Antibody variants against the RNA polymerase subunit Rpo5

The surface this antibody Fv covers on Rpo5, a DNA-directed RNA polymerase subunit from Nitrososphaerota, has two parts. Strands bearing tyrosines lead to the target's C-terminus, and beside them runs a stretch of loop and helix rich in acidic side chains.

Target sequence: MSEKKVVKITNHAYQPKHEILPKKEAEEILKKYNAKPSQLPYIMISDKALEDLDVRPGDIIKITRKSPTAGESVYYRYVVEG

Starting design: VH: EVQLVQSGAEVKKPGSSVKVSCKASGGSFRESSYSWVRQAPGQGLEWMGGIIPLLDRINYAQKFQGRVTITADESTSTAYMELSSLRSEDTAVYYCARQNFLRPSPPSWGQGTLVTVSS VL: NFMLTQPHSVSESPGKTVTISCTRSSGRILKKDLYWYQQRPGSAPTTVIYRAEERPSGVPDRFSGSIDSSSNSASLTISGLKTEDEADYYCQSVDSDNNNKVFGGGTKLTVL

Predicted complex (target, then binder):
Amino acid sequence: MSEKKVVKITNHAYQPKHEILPKKEAEEILKKYNAKPSQLPYIMISDKALEDLDVRPGDIIKITRKSPTAGESVYYRYVVEG
Amino acid sequence: EVQLVQSGAEVKKPGSSVKVSCKASGGSFRESSYSWVRQAPGQGLEWMGGIIPLLDRINYAQKFQGRVTITADESTSTAYMELSSLRSEDTAVYYCARQNFLRPSPPSWGQGTLVTVSS
Amino acid sequence: NFMLTQPHSVSESPGKTVTISCTRSSGRILKKDLYWYQQRPGSAPTTVIYRAEERPSGVPDRFSGSIDSSSNSASLTISGLKTEDEADYYCQSVDSDNNNKVFGGGTKLTVL
């Protein structure tokens, strides 16, 4: 498995928040990117980061990562079941 | 509505290989995951591995790593499982199971393929 | 790496209710990746519950599933037992580390 090149990290500042987008917002994100499920980055329903979320395949997860020096980055992932 | 049809029963000698096919109809082949599960006589279900064609991702159970090869052919909508270096304890019914990758759905199962390994 | 433990067998009379347990040995049992399969003698398995509580089309509503987080277990409950319910029942979950599927050992239900 290839992987991560980072050896040491500041764990508190880089623990991203995962949350389920409401259906209306999810529809807006899909329209904004003119995206089909096959074109979105995926996250497996079994991913540990989703353990406490009641997700279903087809949900969109908003991932917010905060930086100690620059506001926040927001990413979206499409929940899939494998 | 989703149907999986597996290849017919086979009788094999120890040390040989077997390749079982699982042809899917209905739905999108690429947008499903496919698992291979075996069941020895009188025993329970044992997961061997699976494939997600859309991601070109294959997982194998550790017990079968090195002996099992799982592939998919999108042009024929067929998943395959090949088990090599057969032993008598590989005698089992081999099932494929399909689950939609993008939508909540119950898995559907093929009819099973009996593989008998006799010395 | 974990196991799913089921009772070897359960039995009950027609018309009654039976519950089959499935206990996960490590890591949390989760609704979203918990399945139940029925296998009648000589037949392929069929799905009777997915996502711990949902019934596929065609499965009678006398089949139900639940999760008990405090005991780290799932249950399949069959009410109004019928003789055609006599089968083997398997639970299945997913290992979050590698996405491998894990089956329970199976439970033989006898309807007397």

Binder residues are marked VH or VL and numbered sequentially along each chain; unmarked residues belong to the target. At the start, VH mainly covers Y42, Y78 and V80 to G82, while VL follows the stretch from I45 to R56. All structures and effects on binding here are a prediction model's presumably reasonable guesses, not measurements. Each design is made from the best so far, called the reference, and compared with it.

1. What happens when the CDR-H3 swaps VH L102->V and VH R103->L are made together? Result: The design is level with the reference by the score, so neither is kept. The shorter valine still lies against Y78 but gives up Y42, while VH R57 gains contact with M44. Arginine and leucine at VH 103 both only graze P57, which may be why removing the charge matters little.

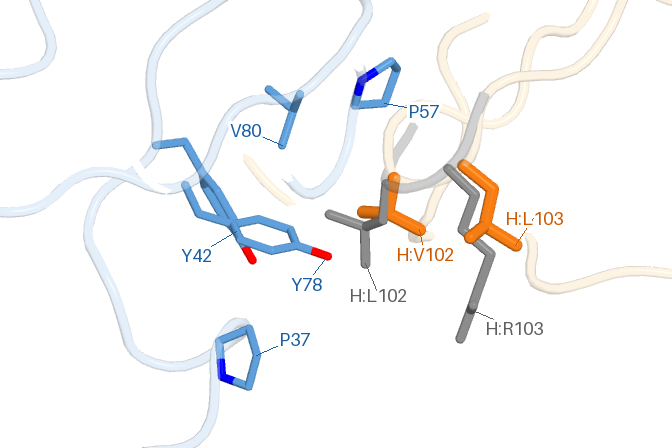
VH L102->V and VH R103->L near target Y42, P57 and Y78, with old side chains gray, new ones orange and target residues blue. Here and below, any dashes link polar atoms that lie close in one sampled model; only those that persist from model to model count as bonds in the text.

2. How does the Fv take VH S33->H in CDR-H1 with VL K32->Y in CDR-L1? Result: By the score it is far inferior. In the reference, the serine hydrogen-bonds to the backbone of G82, and the lysine to the backbone of I45 and L50. The variant cannot be placed reliably on the target. Rings may fit these backbone sites poorly, but this pair does not separate the two effects.

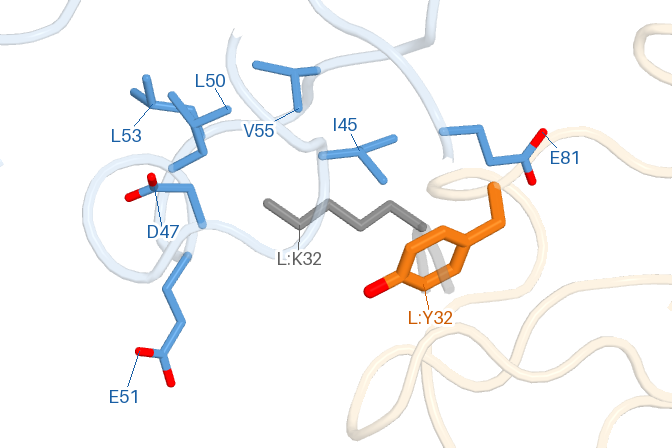
VL K32->Y with target I45, L50, E51 and L53.

3. Suppose we combine VH F101->H in CDR-H3 with VL K32->G? Result: This design is inferior by the score. The phenylalanine rests against Y42, V80, E81 and G82, and its backbone bonds to that of E81. The new arrangement is uncertain. Glycine has no side chain to replace the lysine's, a plausible cost, though the more polar histidine may contribute.

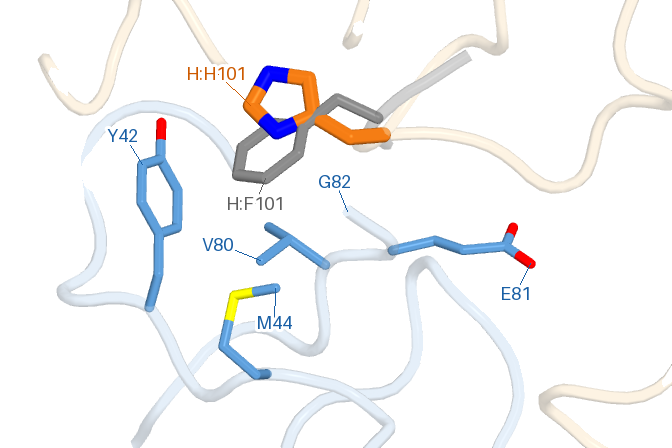
VH F101->H with target Y42, V80, E81 and G82.

4. What of VL R28->S and VL Y35->N, both in CDR-L1? Result: The score rates the pair inferior. The arginine forms salt bridges with E51 and D52, and the tyrosine hydrogen-bonds to E81. No dependable model of the new contacts emerges, but the shorter side chains probably struggle to reach these acids. Either swap could be responsible.

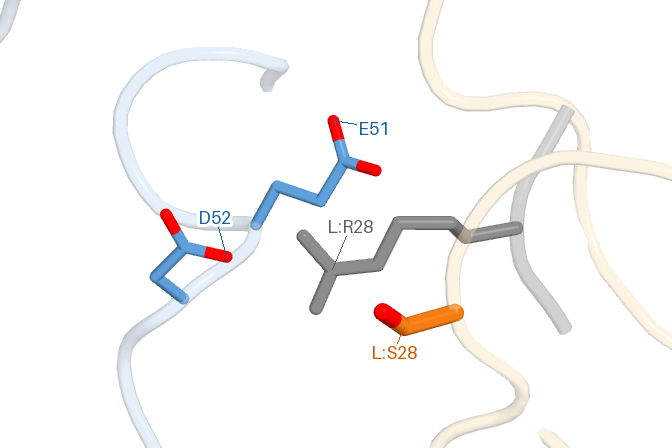
VL R28->S with target E51 and D52.

5. Where does VH S33->W lead when joined by VL R51->S in CDR-L2? Result: It gives a far inferior design by the score. The reference's arginine pairs with D54, bonds to the V55 backbone and lies against the like-charged R56. The variant's position is unresolved. Tryptophan may crowd G82 where serine fitted, although the arginine is removed at the same time.

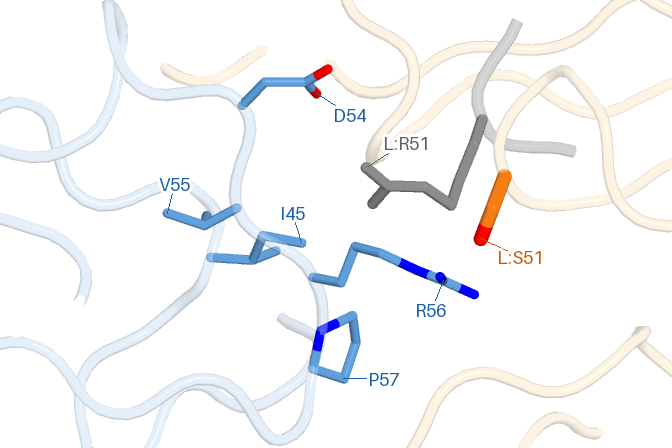
VL R51->S with target D54, V55 and R56.

6. What does VH R103->K do alone? Result: The score is essentially unchanged, and the reference stands. Lysine keeps the positive charge and, like arginine, only brushes P57, so this side chain seems peripheral.

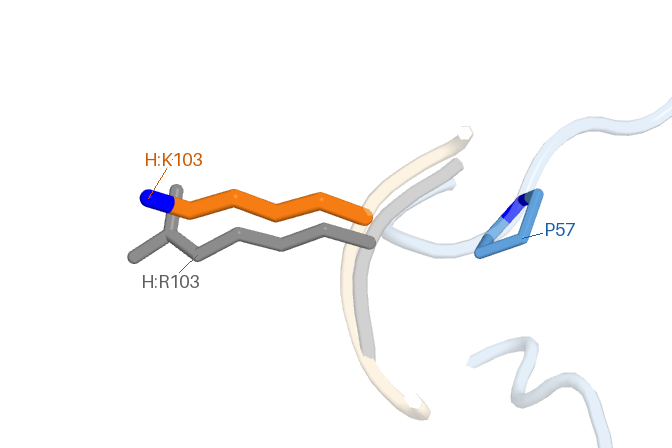
VH R103->K beside target P57.

7. And its CDR-H3 neighbour, with VH P104->V? Result: The two designs are about even by the score. Valine sits against R56 and P57 as proline does, suggesting that this nonpolar contact does not depend on proline's ring.

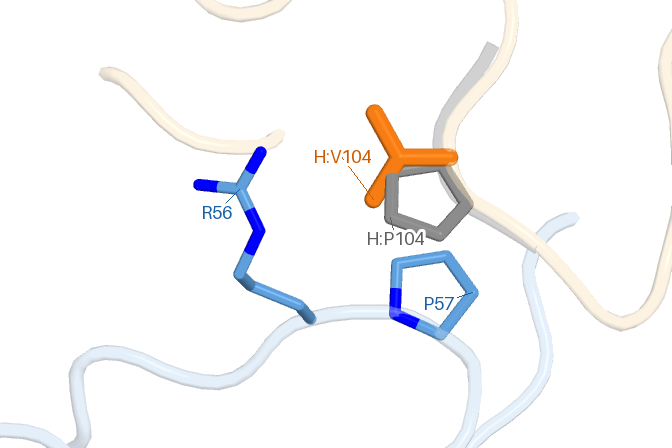
VH P104->V with target R56 and P57.

8. What follows from VL K32->F by itself? Result: The design is far inferior by the score, and here one swap is responsible. Lysine's amino group can donate hydrogen bonds to backbone carbonyls such as those of I45 and L50, whereas a phenyl ring cannot. Lost bonding, added bulk or both are the likely cause, though the variant's placement is too uncertain to check.

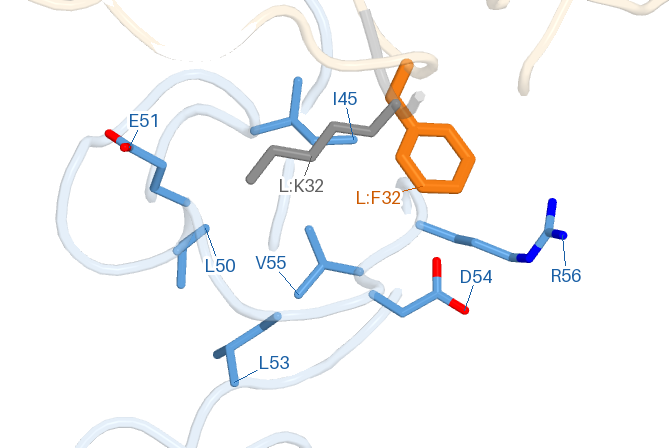
VL K32->F with target I45, L50, L53 and V55.

9. How does VL K31->R, one position earlier in CDR-L1, compare? Result: It roughly ties with the reference by the score. The lysine has no stable contact here, and arginine only skims D54. Elsewhere, VH I52 picks up M44 and VH F101 loses its packing against E81, with no evident net effect.

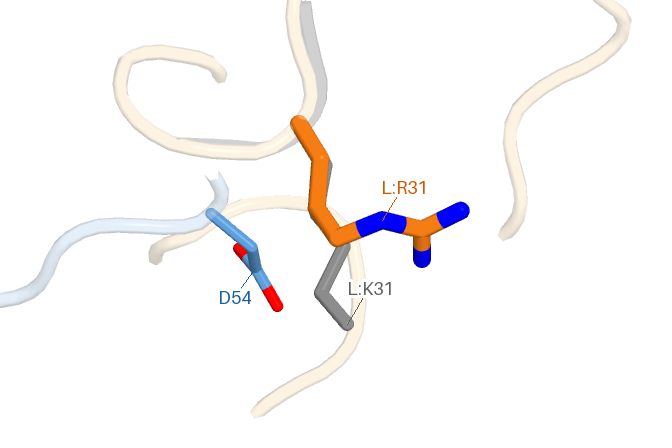
VL K31->R near target D54, with the old binder laid onto the new pose.

10. What if VH P104->M accompanies VL R51->N? Result: The score hardly moves. Methionine keeps the contacts with R56 and P57. Asparagine gives up the bonds to D54 and V55 and scarcely reaches R56. VH F101 also loses its packing against E81, and VL K32 its bond to L50. Relief of the repulsion between VL R51 and R56 may offset these losses.

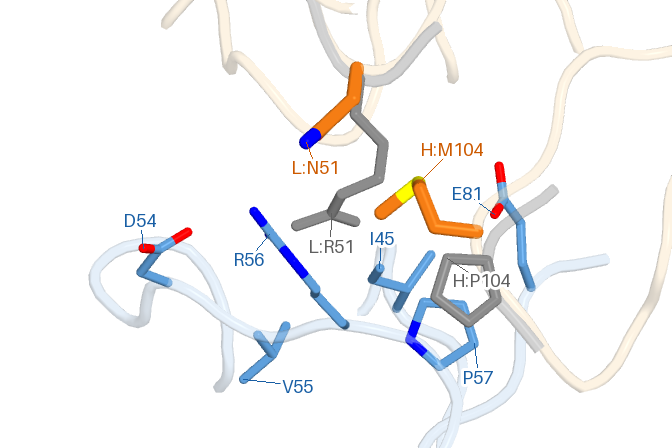
VH P104->M and VL R51->N with target D54, V55, R56 and P57.

11. How do VH L55->G in CDR-H2 and VL N99->D in CDR-L3 fare? Result: They are on a par with the starting design, which remains the reference. Both VH 54 and VH 55 lose Y42, and VH F101 no longer packs against E81. Aspartate preserves the hydrogen bond to S46 and, along with VH I52, gains contact with M44, perhaps in compensation.

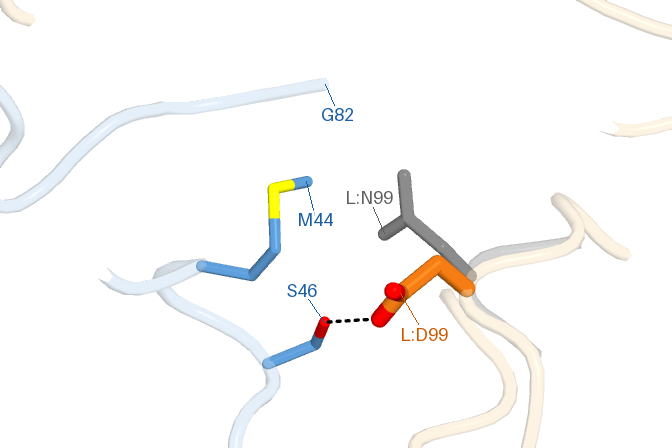
VL N99->D with target M44, S46 and G82.

12. What comes of VH L102->M with VL L30->N in CDR-L1? Result: Superior by the score, this design becomes the reference. Methionine keeps Y78, trades Y42 for S38 and adds a backbone-to-backbone hydrogen bond with G58. Asparagine gives up leucine's contact with E51, while nearby VL K32 gains a bond to the L53 backbone. VH R57 meets M44, but VH S33, VH L54 and VH Q99 lose packing. Methionine's flexible chain may help CDR-H3 settle, though neither swap is tested alone.

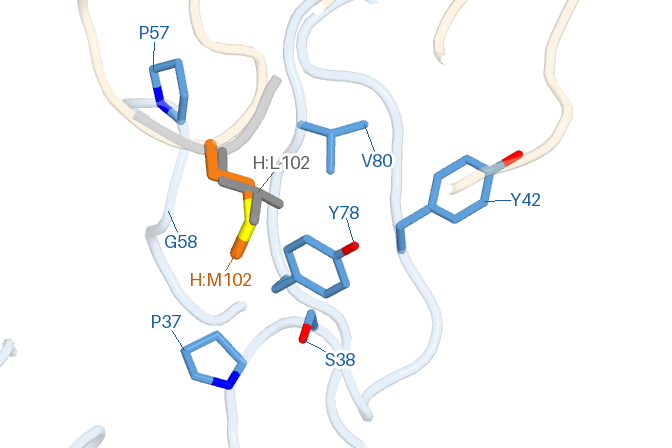
VH L102->M with target S38, Y42, G58 and Y78.

13. On this background, what do VL R28->H and VL K31->V do? Result: They leave the design inferior by the score. In the current reference, VL K31 forms a salt bridge with D54, alongside those from VL R28 to E51 and D52. All are lost, with histidine just brushing E51. New packing by VH Q99 on E81 and VL N99 on M44 apparently cannot replace the charge pairing.

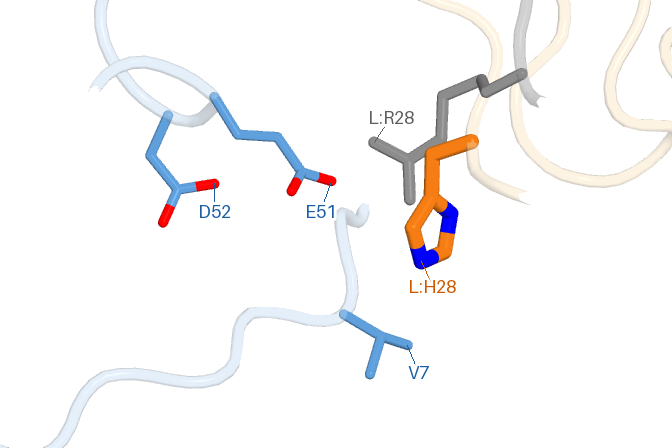
VL R28->H with target E51 and D52.

14. What about VL K31->N together with VL K32->Y? Result: The score ranks this design far inferior. In the reference, VL K31 pairs with D54, while VL K32 lies against I45 and V55 and bonds to the backbone of L50 and L53. The variant has no trustworthy pose. Given design 8, the ring at VL 32 is the likelier cause.

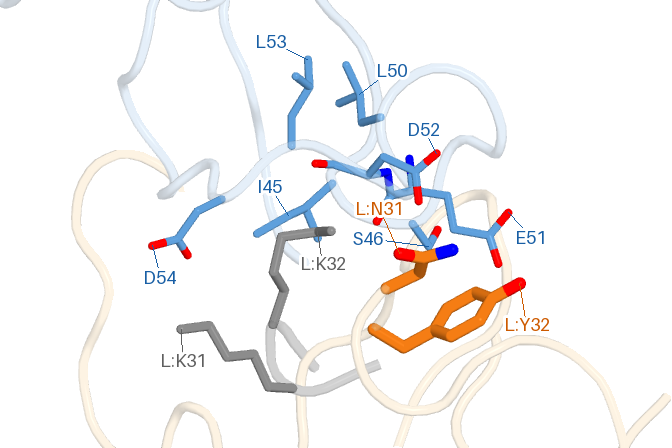
VL K31->N and VL K32->Y near target I45, L50, L53 and D54, with the variant laid onto the earlier design's pose.

15. What is the effect of VL D33->L in CDR-L1 with VL S96->Q in CDR-L3? Result: The pair is superior by the score, and both swaps are carried forward. The old residues hardly reach S46. Now leucine rests against it, and glutamine bonds to its backbone while touching both S46 and K48. VH S33, VH L54 and VH Q99 regain their packing, as VH R57 and VL R28 lose theirs. Fuller coverage of S46 may explain the gain, as may removing an acid near E81.

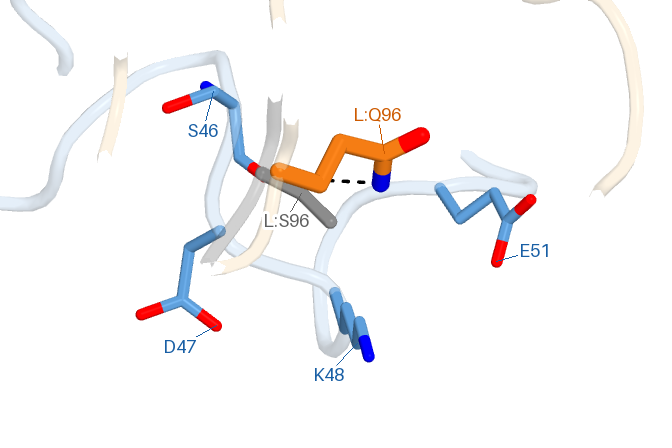
VL S96->Q with target S46, D47 and K48.

16. How does the single swap VH F101->V turn out? Result: By the score it is superior, and it becomes the reference. Valine lets go of Y42 but retains V80, E81 and the backbone bond to E81. VH M102 gains a backbone hydrogen bond to Y78, while VH S33 loses packing on G82 and VH Q99 its bond to E81. A compact, branched side chain may seat the loop better, though the contacts alone do not clearly explain the gain.

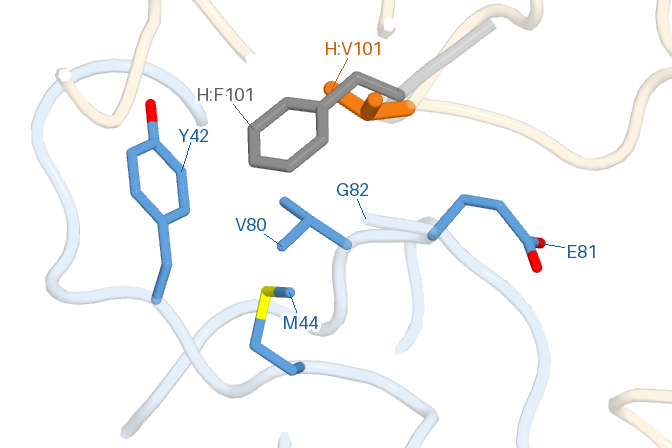
VH F101->V with target Y42, V80 and E81.

17. What does VL N99->H change? Result: The score stays about the same, and the swap is not kept. Histidine preserves the M44 contact and the S46 hydrogen bond and adds packing on S46, while VH R57 reaches M44. Possibly balancing this, VL Q96 loses its bond to the S46 backbone and VL K101 its bond to the G82 backbone.

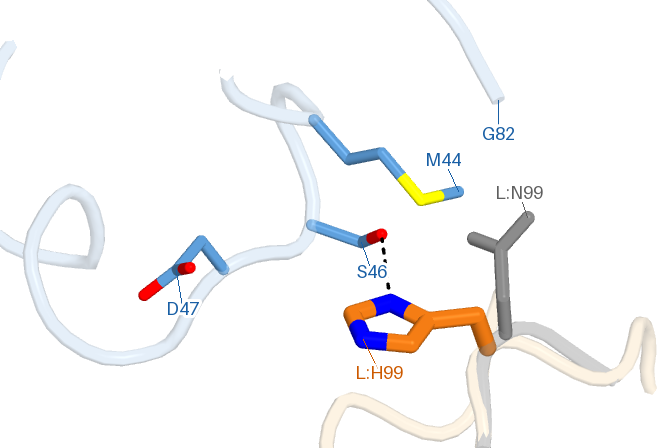
VL N99->H with target M44, S46 and G82.

The best overall is design 16, carrying VH F101->V, VH L102->M, VL L30->N, VL D33->L and VL S96->Q. It is far superior to the start by the score, and its interface is predicted with moderate confidence.

Final design: VH: EVQLVQSGAEVKKPGSSVKVSCKASGGSFRESSYSWVRQAPGQGLEWMGGIIPLLDRINYAQKFQGRVTITADESTSTAYMELSSLRSEDTAVYYCARQNVMRPSPPSWGQGTLVTVSS VL: NFMLTQPHSVSESPGKTVTISCTRSSGRINKKLLYWYQQRPGSAPTTVIYRAEERPSGVPDRFSGSIDSSSNSASLTISGLKTEDEADYYCQSVDQDNNNKVFGGGTKLTVL

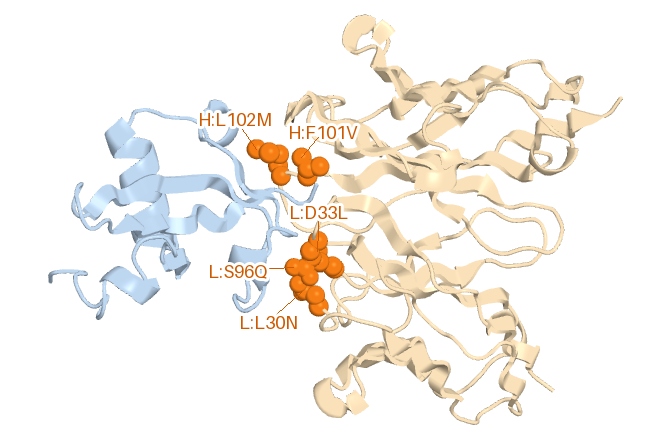
The whole final complex, with the target pale blue, the binder pale orange and side chains that differ from the start as orange spheres.

So what does this target want from a binder? Along the acidic stretch, the predictions favor positive side chains. The clearest case is lysine at VL 32, which lies against I45 and V55 and bonds to the backbone of L50, E51 and L53. Beside it, VL R28 and VL K31 pair with E51, D52 and D54. Around S46 and K48, leucine at VL 33 and glutamine at VL 96 are favored together.

On the strands and C-terminus, the predictions favor a compact nonpolar valine at VH 101, with its backbone bonded to E81, and retain VL Y35 as a further partner for that acid. Methionine at VH 102 covers P37, Y42 and Y78 in the final model, though its benefit appears only alongside VL N30. VH 55, VH 103, VH 104 and VL 99 tolerate the swaps tried.

For predicted binding, avoid above all an aromatic ring at VL 32, and avoid stripping the positive charges from CDR-L1. Large rings at VH 33 are also suspect, although they are only tried with other swaps.